Antibody mutations against acyl carrier protein

The target was acyl carrier protein: MERAEIISQILAILEDVAEVSPEDVNENSVLMDDLDLSSMEILTIVADLEETFGLRIPEKELRNFVTIGDLVDYLAANAG

The starting antibody Fv, with VH and VL each numbered sequentially, was: VH: QVQLQQSGAELVKPGASVKLSCKASGYTITGDTVYWVKQRPGQGLEWIGEIRTYSGKTNFNEKFKSKATLTVDKSSSTAYMQLSSLTSEDSAVYYCTRIPARGYWGQGTLVTVSA VL: DIQMTQSPASLSVSVGETVTITCRASENVDRFLAWYQQKQGKSPQLLVYAASRLVDGVPSRFSGSGSGTQYSLKINSLQSEDFGSYYCQHYKDKPLTFGGGTKLEIK

Folding the sequences together gives this model.
């Protein structure tokens, strides 16, 4: 899947969950501090991503998701 | 294995302050949130507040905003909660929990406020 | 603040039975809802997040469901290790609030 398409899917989920304008967000955006997401909200977003991309993200990987770029990198490597 | 080790039980007098600690071990984490929860004997759970380990930003339950101060020392992976102006209402077990993974909980710290 | 009303407050059941615990939010929490288990003398542990997602390692006899303001935790074929207290919690908005708890006792 193209990186741009992955970003688009992540932004759609974020807009629904966090009321974040897509134009204010990039790969360097920090999930907690820039997007004001709690750890529980991030878990919920990850669950939405698993459903969207048809995969299960191992618990050990969740601790590595600090920025949007971290999510994109993981999905690009694992979702096909 | 991830562990949250909380500081030992405290017996304190009314009006005093106490500083509780919550040390993470078993992994290095960047960008998580430490939550603090109060449980009085035989009662349910109350969310006190949270601190974000990257920025130090805090959010509090209004009930605890003047009672609790939250800090973090990133170099030691330790979060702290200071409770001030203690009264008998503050006698409880205090838990820390760190999420991004599995919602790990500390073992709890008993605080007893007695004259 | 969003209030969580949890029922029942206590329940006595036998091993093998199916139980359902409910939680009502005073406002829409839009599946930002967690369930915790607290065994006697232990700290709480997360069972369910996002209303229906089981934490890795939680037995499949547990299931969460619901949307909007109405949520449930179901335990199929109750086991002896399942007794203890259960709490719902929303994380839609601050402050985070817990339900009053359900004490699950073995009959």
């Amino acid at each position: 899947m193209e990186r741009a398409e992955i970003i688009s899917q992540i932004l759609a989920i974020l807009e629904d969950v966090a009321e974040v304008s897509p134009e204010d967000v990039n790969e360097n955006s920090v999930l907690m501090d820039d997007l004001d997401l709690s750890s529980m909200e991030i878990l919920t977003i990850v669950a939405d991503l698993e459903e969207t991309f048809g995969l299960r993200i191992p618990e050990k990987e969740l601790r590595n998701f600090v920025t949007i770029g971290d999510l994109v990198d993981y999905l690009a490597a694992n979702a096909g | 294995q991830v562990q949250l080790q909380q500081s030992g039980a405290e017996l304190v007098k009314p009006g005093a302050s106490v500083k509780l600690s919550c040390k993470a071990s078993g992994y290095t984490i960047t960008g998580d949130t430490v939550y603090w929860v109060k449980q009085r004997p035989g009662q349910g759970l109350e969310w006190i507040g949270e601190i974000r380990t990257y920025s130090g930003k805090t959010n509090f339950n209004e009930k605890f905003k003047s009672k609790a101060t939250l800090t973090v020392d990133k170099s030691s992976s330790t979060a702290y909660m200071q409770l001030s102006s203690l009264t008998s209402e503050d006698s409880a077990v205090y838990y820390c929990t760190r999420i991004p993974a599995r919602g790990y909980w500390g073992q709890g710290t008993l605080v007893t406020v007695s004259a | 603040d969003i209030q969580m009303t949890q029922s029942p407050a206590s329940l006595s059941v036998s091993v093998g039975e199916t139980v359902t615990i409910t939680c009502r939010a005073s406002e829409n929490v839009d599946r930002f809802l967690a369930w915790y288990q607290q065994k006697q003398g232990k700290s709480p542990q997360l069972l369910v997040y996002a209303a229906s997602r089981l934490v890795d390692g939680v037995p499949s006899r547990f299931s969460g469901s619901g949307s909007g303001t109405q949520y449930s935790l179901k335990i199929n074929s109750l086991q002896s290790e399942d007794f203890g207290s259960y709490y719902c919690q929303h994380y839609k908005d601050k402050p985070l609030t817990f339900g009053g708890g359900t004490k699950l006792e073995i009959k």

All structures and binding effects described here were predictions, made by scoring computer-built interfaces rather than by experiment.

The first trial was VL Tyr91→Leu, in CDR-L3. The tyrosine lay against the target's Met40 and Glu41 and hydrogen-bonded to its Thr44. The mutation was predicted to be severely damaging, so the starting antibody remained the working design. No reliable binding arrangement emerged for the variant. Perhaps a branched leucine fitted poorly where a flat ring had been.

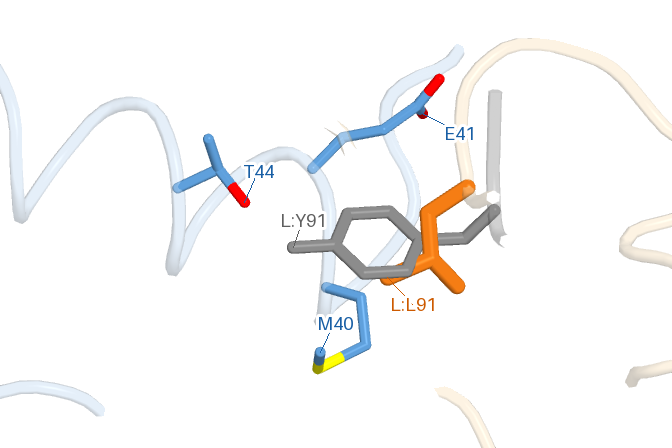
VL Tyr91→Leu beside Met40, Glu41 and Thr44, with the old side chain in gray, the new one in orange and target residues in blue. Here and below, any dashes link polar atoms that lie close in one sampled model; the text counts only contacts that most of the models share.

Next came VH Tyr54→Asp, in CDR-H2, where the ring only grazed the target's Asp33. This was predicted to be tolerated, without a gain, and was not kept. The aspartate found no lasting partner. VH Ser55 lost its hydrogen bond to Asp33, while VH Arg52 moved its salt bridge from the target's Asp36 to Asp33 and leaned on Met32. The loop seemed able to trade one contact for another.

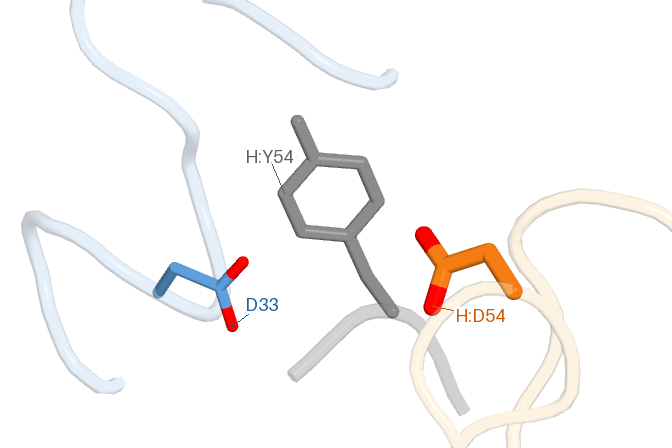
VH Tyr54→Asp near the target's Asp33.

VL Tyr49→Glu changed a framework residue that rested on the target's Leu43. By the score it was far inferior, and it was dropped. The complex could no longer be modelled with confidence. A likely reason was that a charged carboxylate made a poor cover for a hydrophobic helix residue, especially on so acidic a protein.

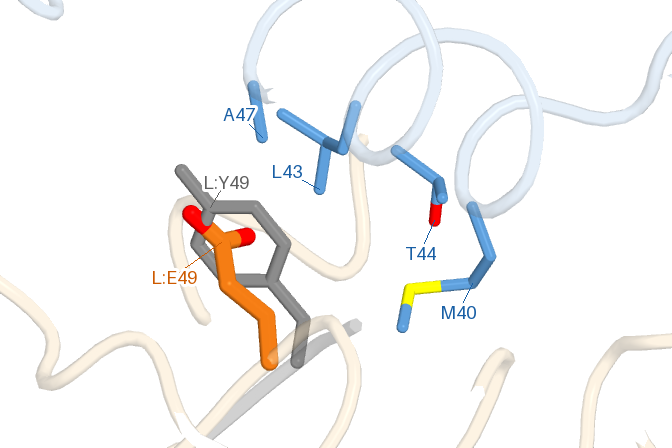
VL Tyr49→Glu, overlaid on the earlier design's pose, with the target's Met40, Leu43, Thr44 and Ala47.

The fourth trial combined VH Tyr54→Asn, VH Arg102→Tyr and VL Tyr91→Phe. The two VH residues had brushed the target's Asp33 and Glu59, respectively, and VL Tyr91 had engaged Met40, Glu41 and Thr44. The set scored about level with the working design and was left aside. VH Asn54 remained marginal, VH Tyr102 settled against Glu59, and VL Phe91 kept only the Met40 contact. The hydrogen bond to Thr44 therefore looked dispensable in this setting, though new bonds from VH Arg52 to the target's backbone may have compensated.

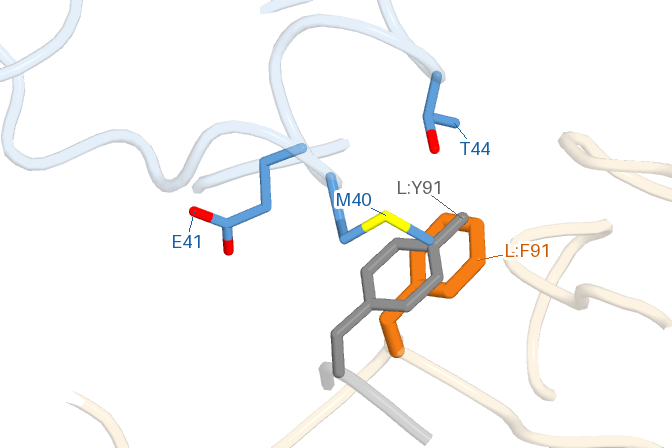
VL Tyr91→Phe with the target's Met40, Glu41 and Thr44.

In CDR-L1, VL Arg31→Ala replaced a residue that formed a salt bridge with the target's Asp48. The prediction was plainly damaging, and the arginine stayed. Alanine made no sustained contact, presumably because it had neither the reach nor the positive charge to engage that carboxylate.

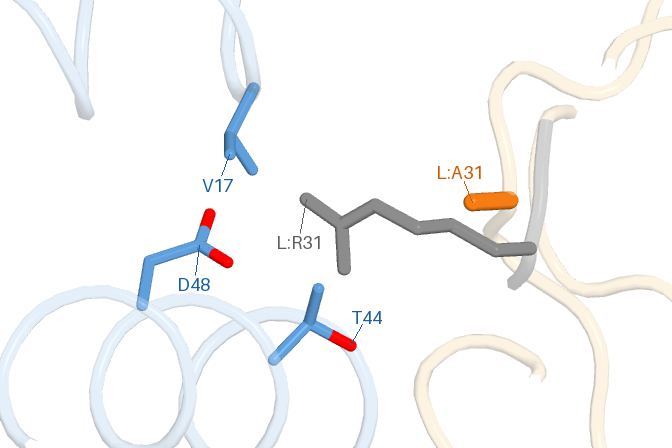
VL Arg31→Ala with the target's Val17, Thr44 and Asp48.

VL Arg31→Tyr put a large, neutral side chain in place of the same partner of Asp48. It was predicted to be heavily damaging and was discarded. The variant had no dependable docked structure to inspect, but the result suggested that size could not substitute for charge here.

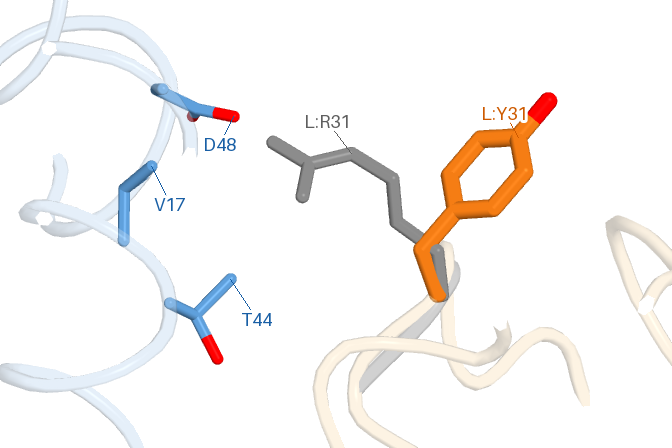
VL Arg31→Tyr, overlaid on the earlier design's pose, with the target's Val17, Thr44 and Asp48.

Back in CDR-H2, VH Ser55→Ala removed a hydroxyl that hydrogen-bonded to the target's Asp33. The score was essentially unchanged, as was the working design. Alanine merely skimmed Asp33. The bond was probably worth little, as often happens when water can satisfy both partners.

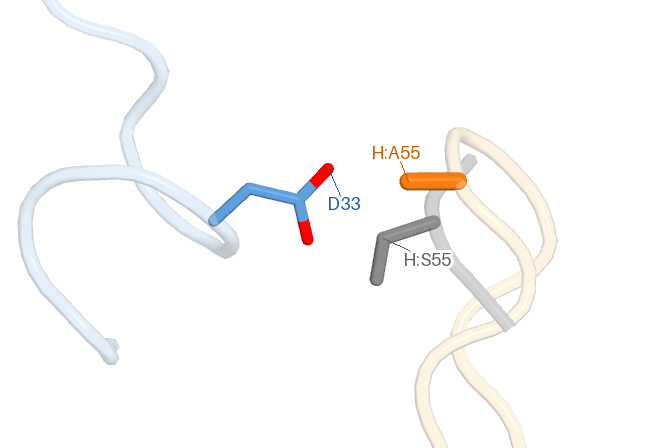
VH Ser55→Ala next to the target's Asp33.

VH Gly31→His added a side chain in CDR-H1, where glycine had scarcely reached the target's Met32. This was predicted to be strongly advantageous, and the variant became the working design. The histidine lay against Val66 in a target loop, and VH Arg52 now rested on Met32. Covering these hydrophobic residues likely explained the gain, even though VL Asp30 also came close to the like-charged Asp16 of the target.

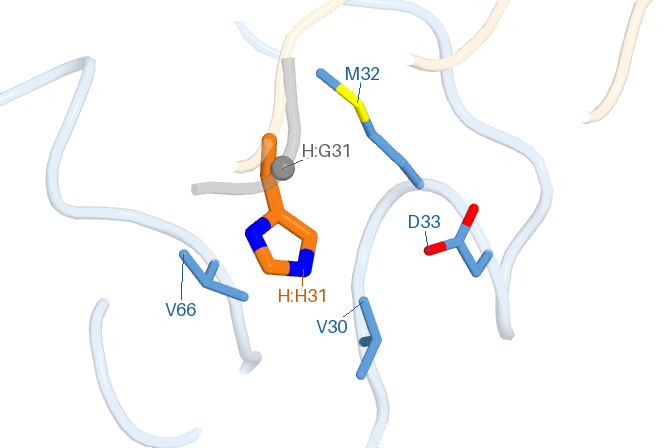
VH Gly31→His among the target's Val30, Met32, Asp33 and Val66.

The ninth trial joined VH Pro100→Leu, VL Phe32→Leu and VL Tyr91→Gly. On the target, the proline had touched Leu43, the phenylalanine Val17 and Thr44, and the tyrosine Met40, Glu41 and Thr44. The combination was clearly superior by the score, and all three mutations were carried forward. VH Leu100, in CDR-H3, reached Ile42 as well as Leu43, VL Leu32 sat on Glu41 and Thr44, and VL Gly91 made only faint contact. VH Thr33 and VH Ile99 lost contacts with the target's Ser39, and the latter also with Met40. Trimming two rings while extending CDR-H3 may have seated the helix better, but no single mutation could be credited.

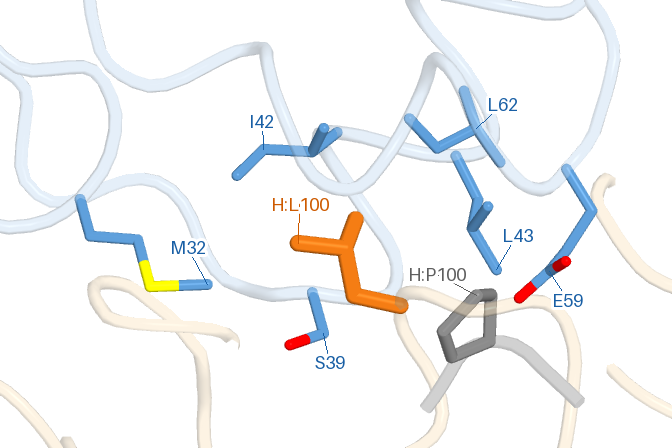
VH Pro100→Leu with the target's Met32, Ser39, Ile42, Leu43, Glu59 and Leu62.

VL Asp30→Asn altered a CDR-L1 residue whose negative charge now lay near the target's Glu19. It was predicted to be clearly advantageous and joined the working design. The asparagine hydrogen-bonded to the backbone of the target's Asp16 and Val17. With almost no change in size, it apparently removed a repulsion and supplied an amide able to donate hydrogen bonds.

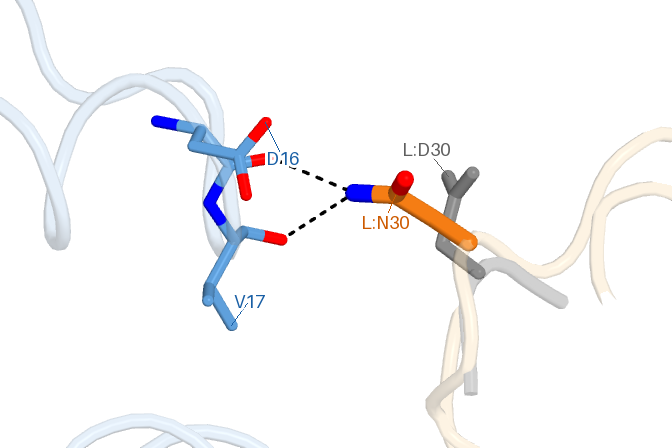
VL Asp30→Asn beside the target's Asp16 and Val17.

The next trial brought together VH Asp32→Asn, VH Tyr35→His and VL Arg31→Tyr. VH Asp32 had lightly touched the target's Met32 and Ser39, VH Tyr35 had grazed Ser39 and Met40, and VL Arg31 by now bridged both Asp16 and Asp48. The variant was far inferior by the score and was rejected. Yet VH His35 hydrogen-bonded to Ser39, and VL Tyr31 bonded to both aspartates and lay on Thr44, while VH Asn32 stayed marginal. Given the earlier mutations of VL Arg31, its lost charge was the leading suspect, although the VH changes may have contributed.

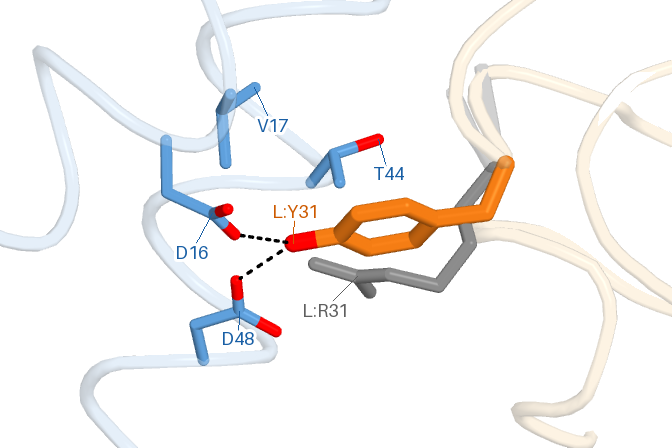
VL Arg31→Tyr with the target's Asp16, Val17, Thr44 and Asp48.

VH Ile29→Val shortened a CDR-H1 side chain that leaned on the target's Arg63. The change was predicted to be tolerated, with no benefit, and was not adopted. Valine held the same contact, so the extra carbon of isoleucine seemed unnecessary.

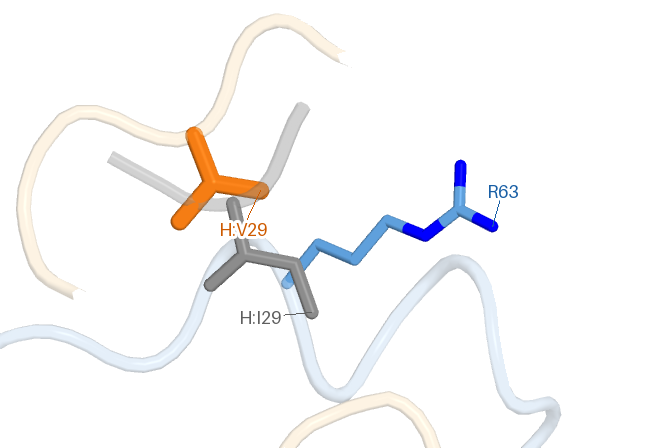
VH Ile29→Val against the target's Arg63.

Then VH Thr28→Leu, VH Tyr104→Val and VL Asp56→Glu were made together. The threonine had brushed the target's Arg63, the tyrosine had lain against Glu59 and hydrogen-bonded to it, and the aspartate had formed a salt bridge with Arg56. The score hardly moved, and the working design stood. VH Leu28 remained peripheral, VH Val104 had no stable contact, and VL Glu56 only grazed Arg56. Either the lost interactions mattered little, or a shift of VH Arg102 onto Glu59 helped make up for them.

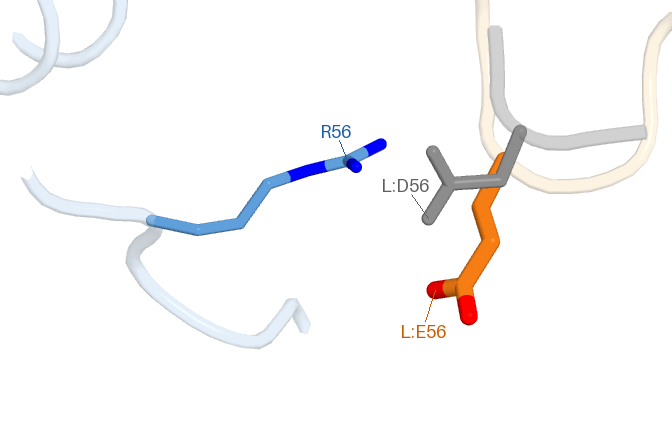
VL Asp56→Glu near the target's Arg56.

Another combination comprised VH Ile29→Tyr, VH Ala101→His and VL Arg53→Trp. The isoleucine had rested on the target's Arg63, and the alanine had just reached Glu59. The arginine, in CDR-L2, had bonded to the backbone of Ala47 and paired with Glu50, close to the target's own Arg56. The trio was predicted to be tolerated but no better, and none was retained. VH Tyr29 added contact with Leu62 and a bond to the Glu59 backbone, VH His101 lay on Glu59, and VL Trp53 covered Ala47 and Glu51. The new packing may simply have balanced lost salt bridges, including that from VH Arg52 to Asp33.

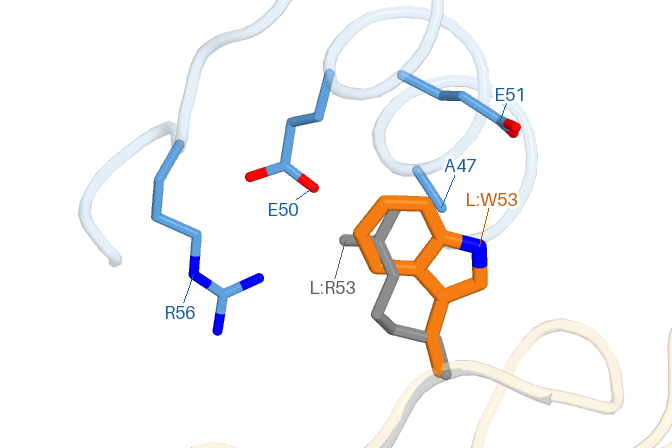
VL Arg53→Trp with the target's Ala47, Glu50, Glu51 and Arg56.

In CDR-L3, VL Gln89→Leu replaced a residue at the fringe of the target's Met40. It came out about even by the score and was passed over. Leucine made firmer contact with the methionine, a good chemical match, but VH Arg102 lost its links to the target's Glu50 and Ile57. The two effects possibly cancelled.

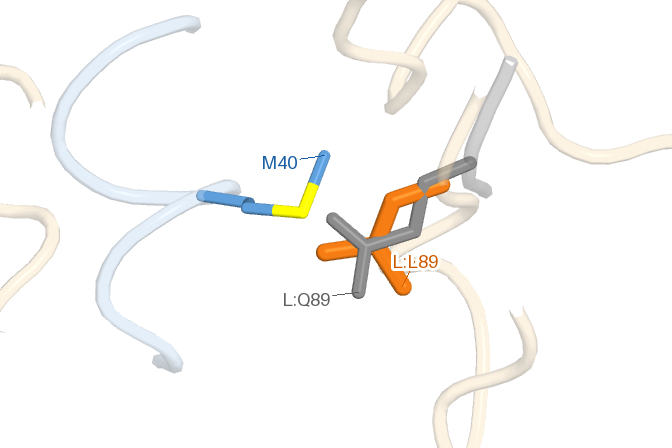
VL Gln89→Leu beside the target's Met40.

The following trial combined VH Ser55→Ala, VL Asn30→Tyr and VL Gly91→Asp. The serine had bonded to the target's Asp33 and the asparagine to the backbone of Asp16 and Val17, while the glycine had skimmed Ser38, Met40 and Glu41. The set was predicted to be severely damaging and was abandoned. VH Ala55 and VL Tyr30 lost those bonds, and VL Asp91 bonded to Ser38 and pressed on Met40. Since the alanine had been tolerated alone, the VL mutations were the likelier cause, through the lost backbone bonds, a negative charge near Met40 and Glu41, or both.

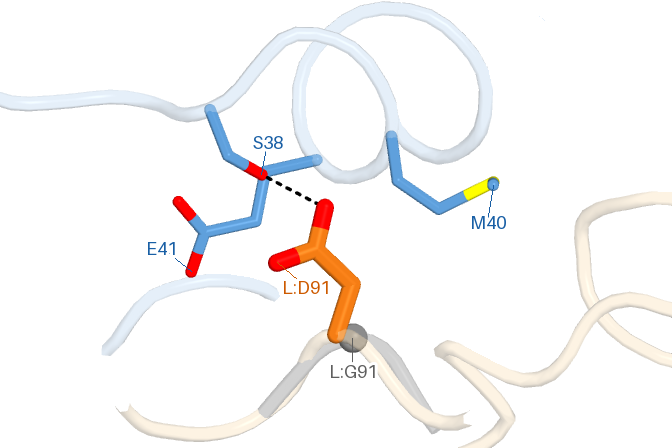
VL Gly91→Asp with the target's Ser38, Met40 and Glu41.

VH Thr33→Ser removed a methyl group from a CDR-H1 residue that now only brushed the target's Met32 and Ser39. The predicted effect was neutral, and threonine was kept. Serine made the same light contacts, suggesting that the methyl contributed little.

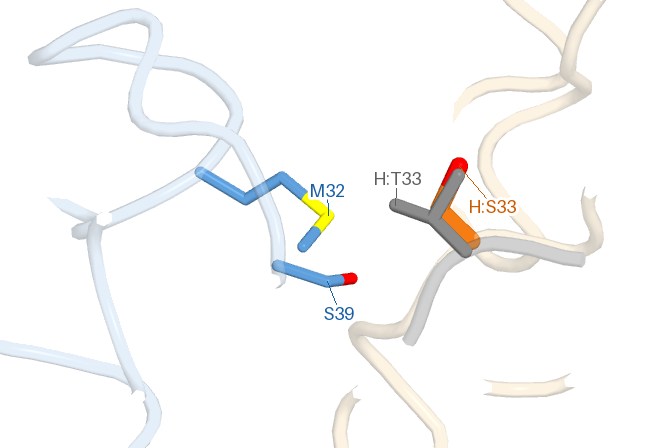
VH Thr33→Ser near the target's Met32 and Ser39.

VH Arg102→Tyr was then tried alone. In the working design this CDR-H3 arginine paired with the target's Glu50, bonded to the backbone of Ile57 and lay on Leu62, though it also sat near the positive Arg56. The mutation was predicted to be tolerated, with no advantage, and was not taken up. Tyrosine rested on Glu59 and Leu62, and VH Tyr35 and VH Ile99 gained contacts with the target's Ser39. Added packing and relief of repulsion plausibly offset the lost polar bonds.

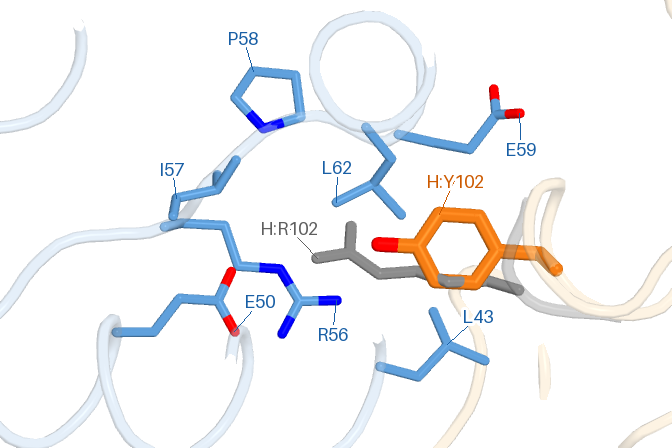
VH Arg102→Tyr with the target's Leu43, Glu50, Arg56, Ile57, Pro58, Glu59 and Leu62.

The best design overall was thus the one from the tenth trial, carrying VH Gly31→His, VH Pro100→Leu, VL Asp30→Asn, VL Phe32→Leu and VL Tyr91→Gly. It was far superior to the start by the score, and its interface was modelled with confidence.

Its sequence was: VH: QVQLQQSGAELVKPGASVKLSCKASGYTITHDTVYWVKQRPGQGLEWIGEIRTYSGKTNFNEKFKSKATLTVDKSSSTAYMQLSSLTSEDSAVYYCTRILARGYWGQGTLVTVSA VL: DIQMTQSPASLSVSVGETVTITCRASENVNRLLAWYQQKQGKSPQLLVYAASRLVDGVPSRFSGSGSGTQYSLKINSLQSEDFGSYYCQHGKDKPLTFGGGTKLEIK

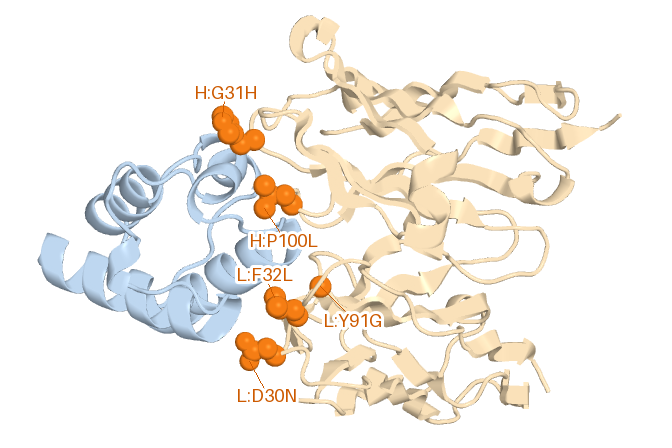
The final complex, with the target in pale blue, the binder in pale orange and side chains that differ from the start as orange spheres.

For this target, the predictions favored hydrophobic cover over the helix running from Ser39 through Thr44, with well-matched polar groups around it. The aromatic VL Tyr49 covered the target's Leu43, and leucines at VH 100 and VL 32, adopted together with glycine at VL 91, met Ile42, Glu41 and Thr44. At VH 31, a histidine reaching the target's Val66 was much preferred to glycine. Along the acidic edge, the predictions favored a positive arginine at VL 31, facing Asp16 and Asp48, and a neutral amide at VL 30, bonding to the backbone of Asp16 and Val17.

They argued against an acid at VL 30 or VL 49, and possibly at VL 91, against leucine at VL 91 in the starting background, and against neutral replacements for VL Arg31. VH 29, 33, 54, 55 and 102 and VL 89 accepted the substitutions tried with little predicted effect. Extra contacts alone often brought nothing, and the predicted gains came with covering hydrophobic target surface and keeping negative charge away from its acidic residues.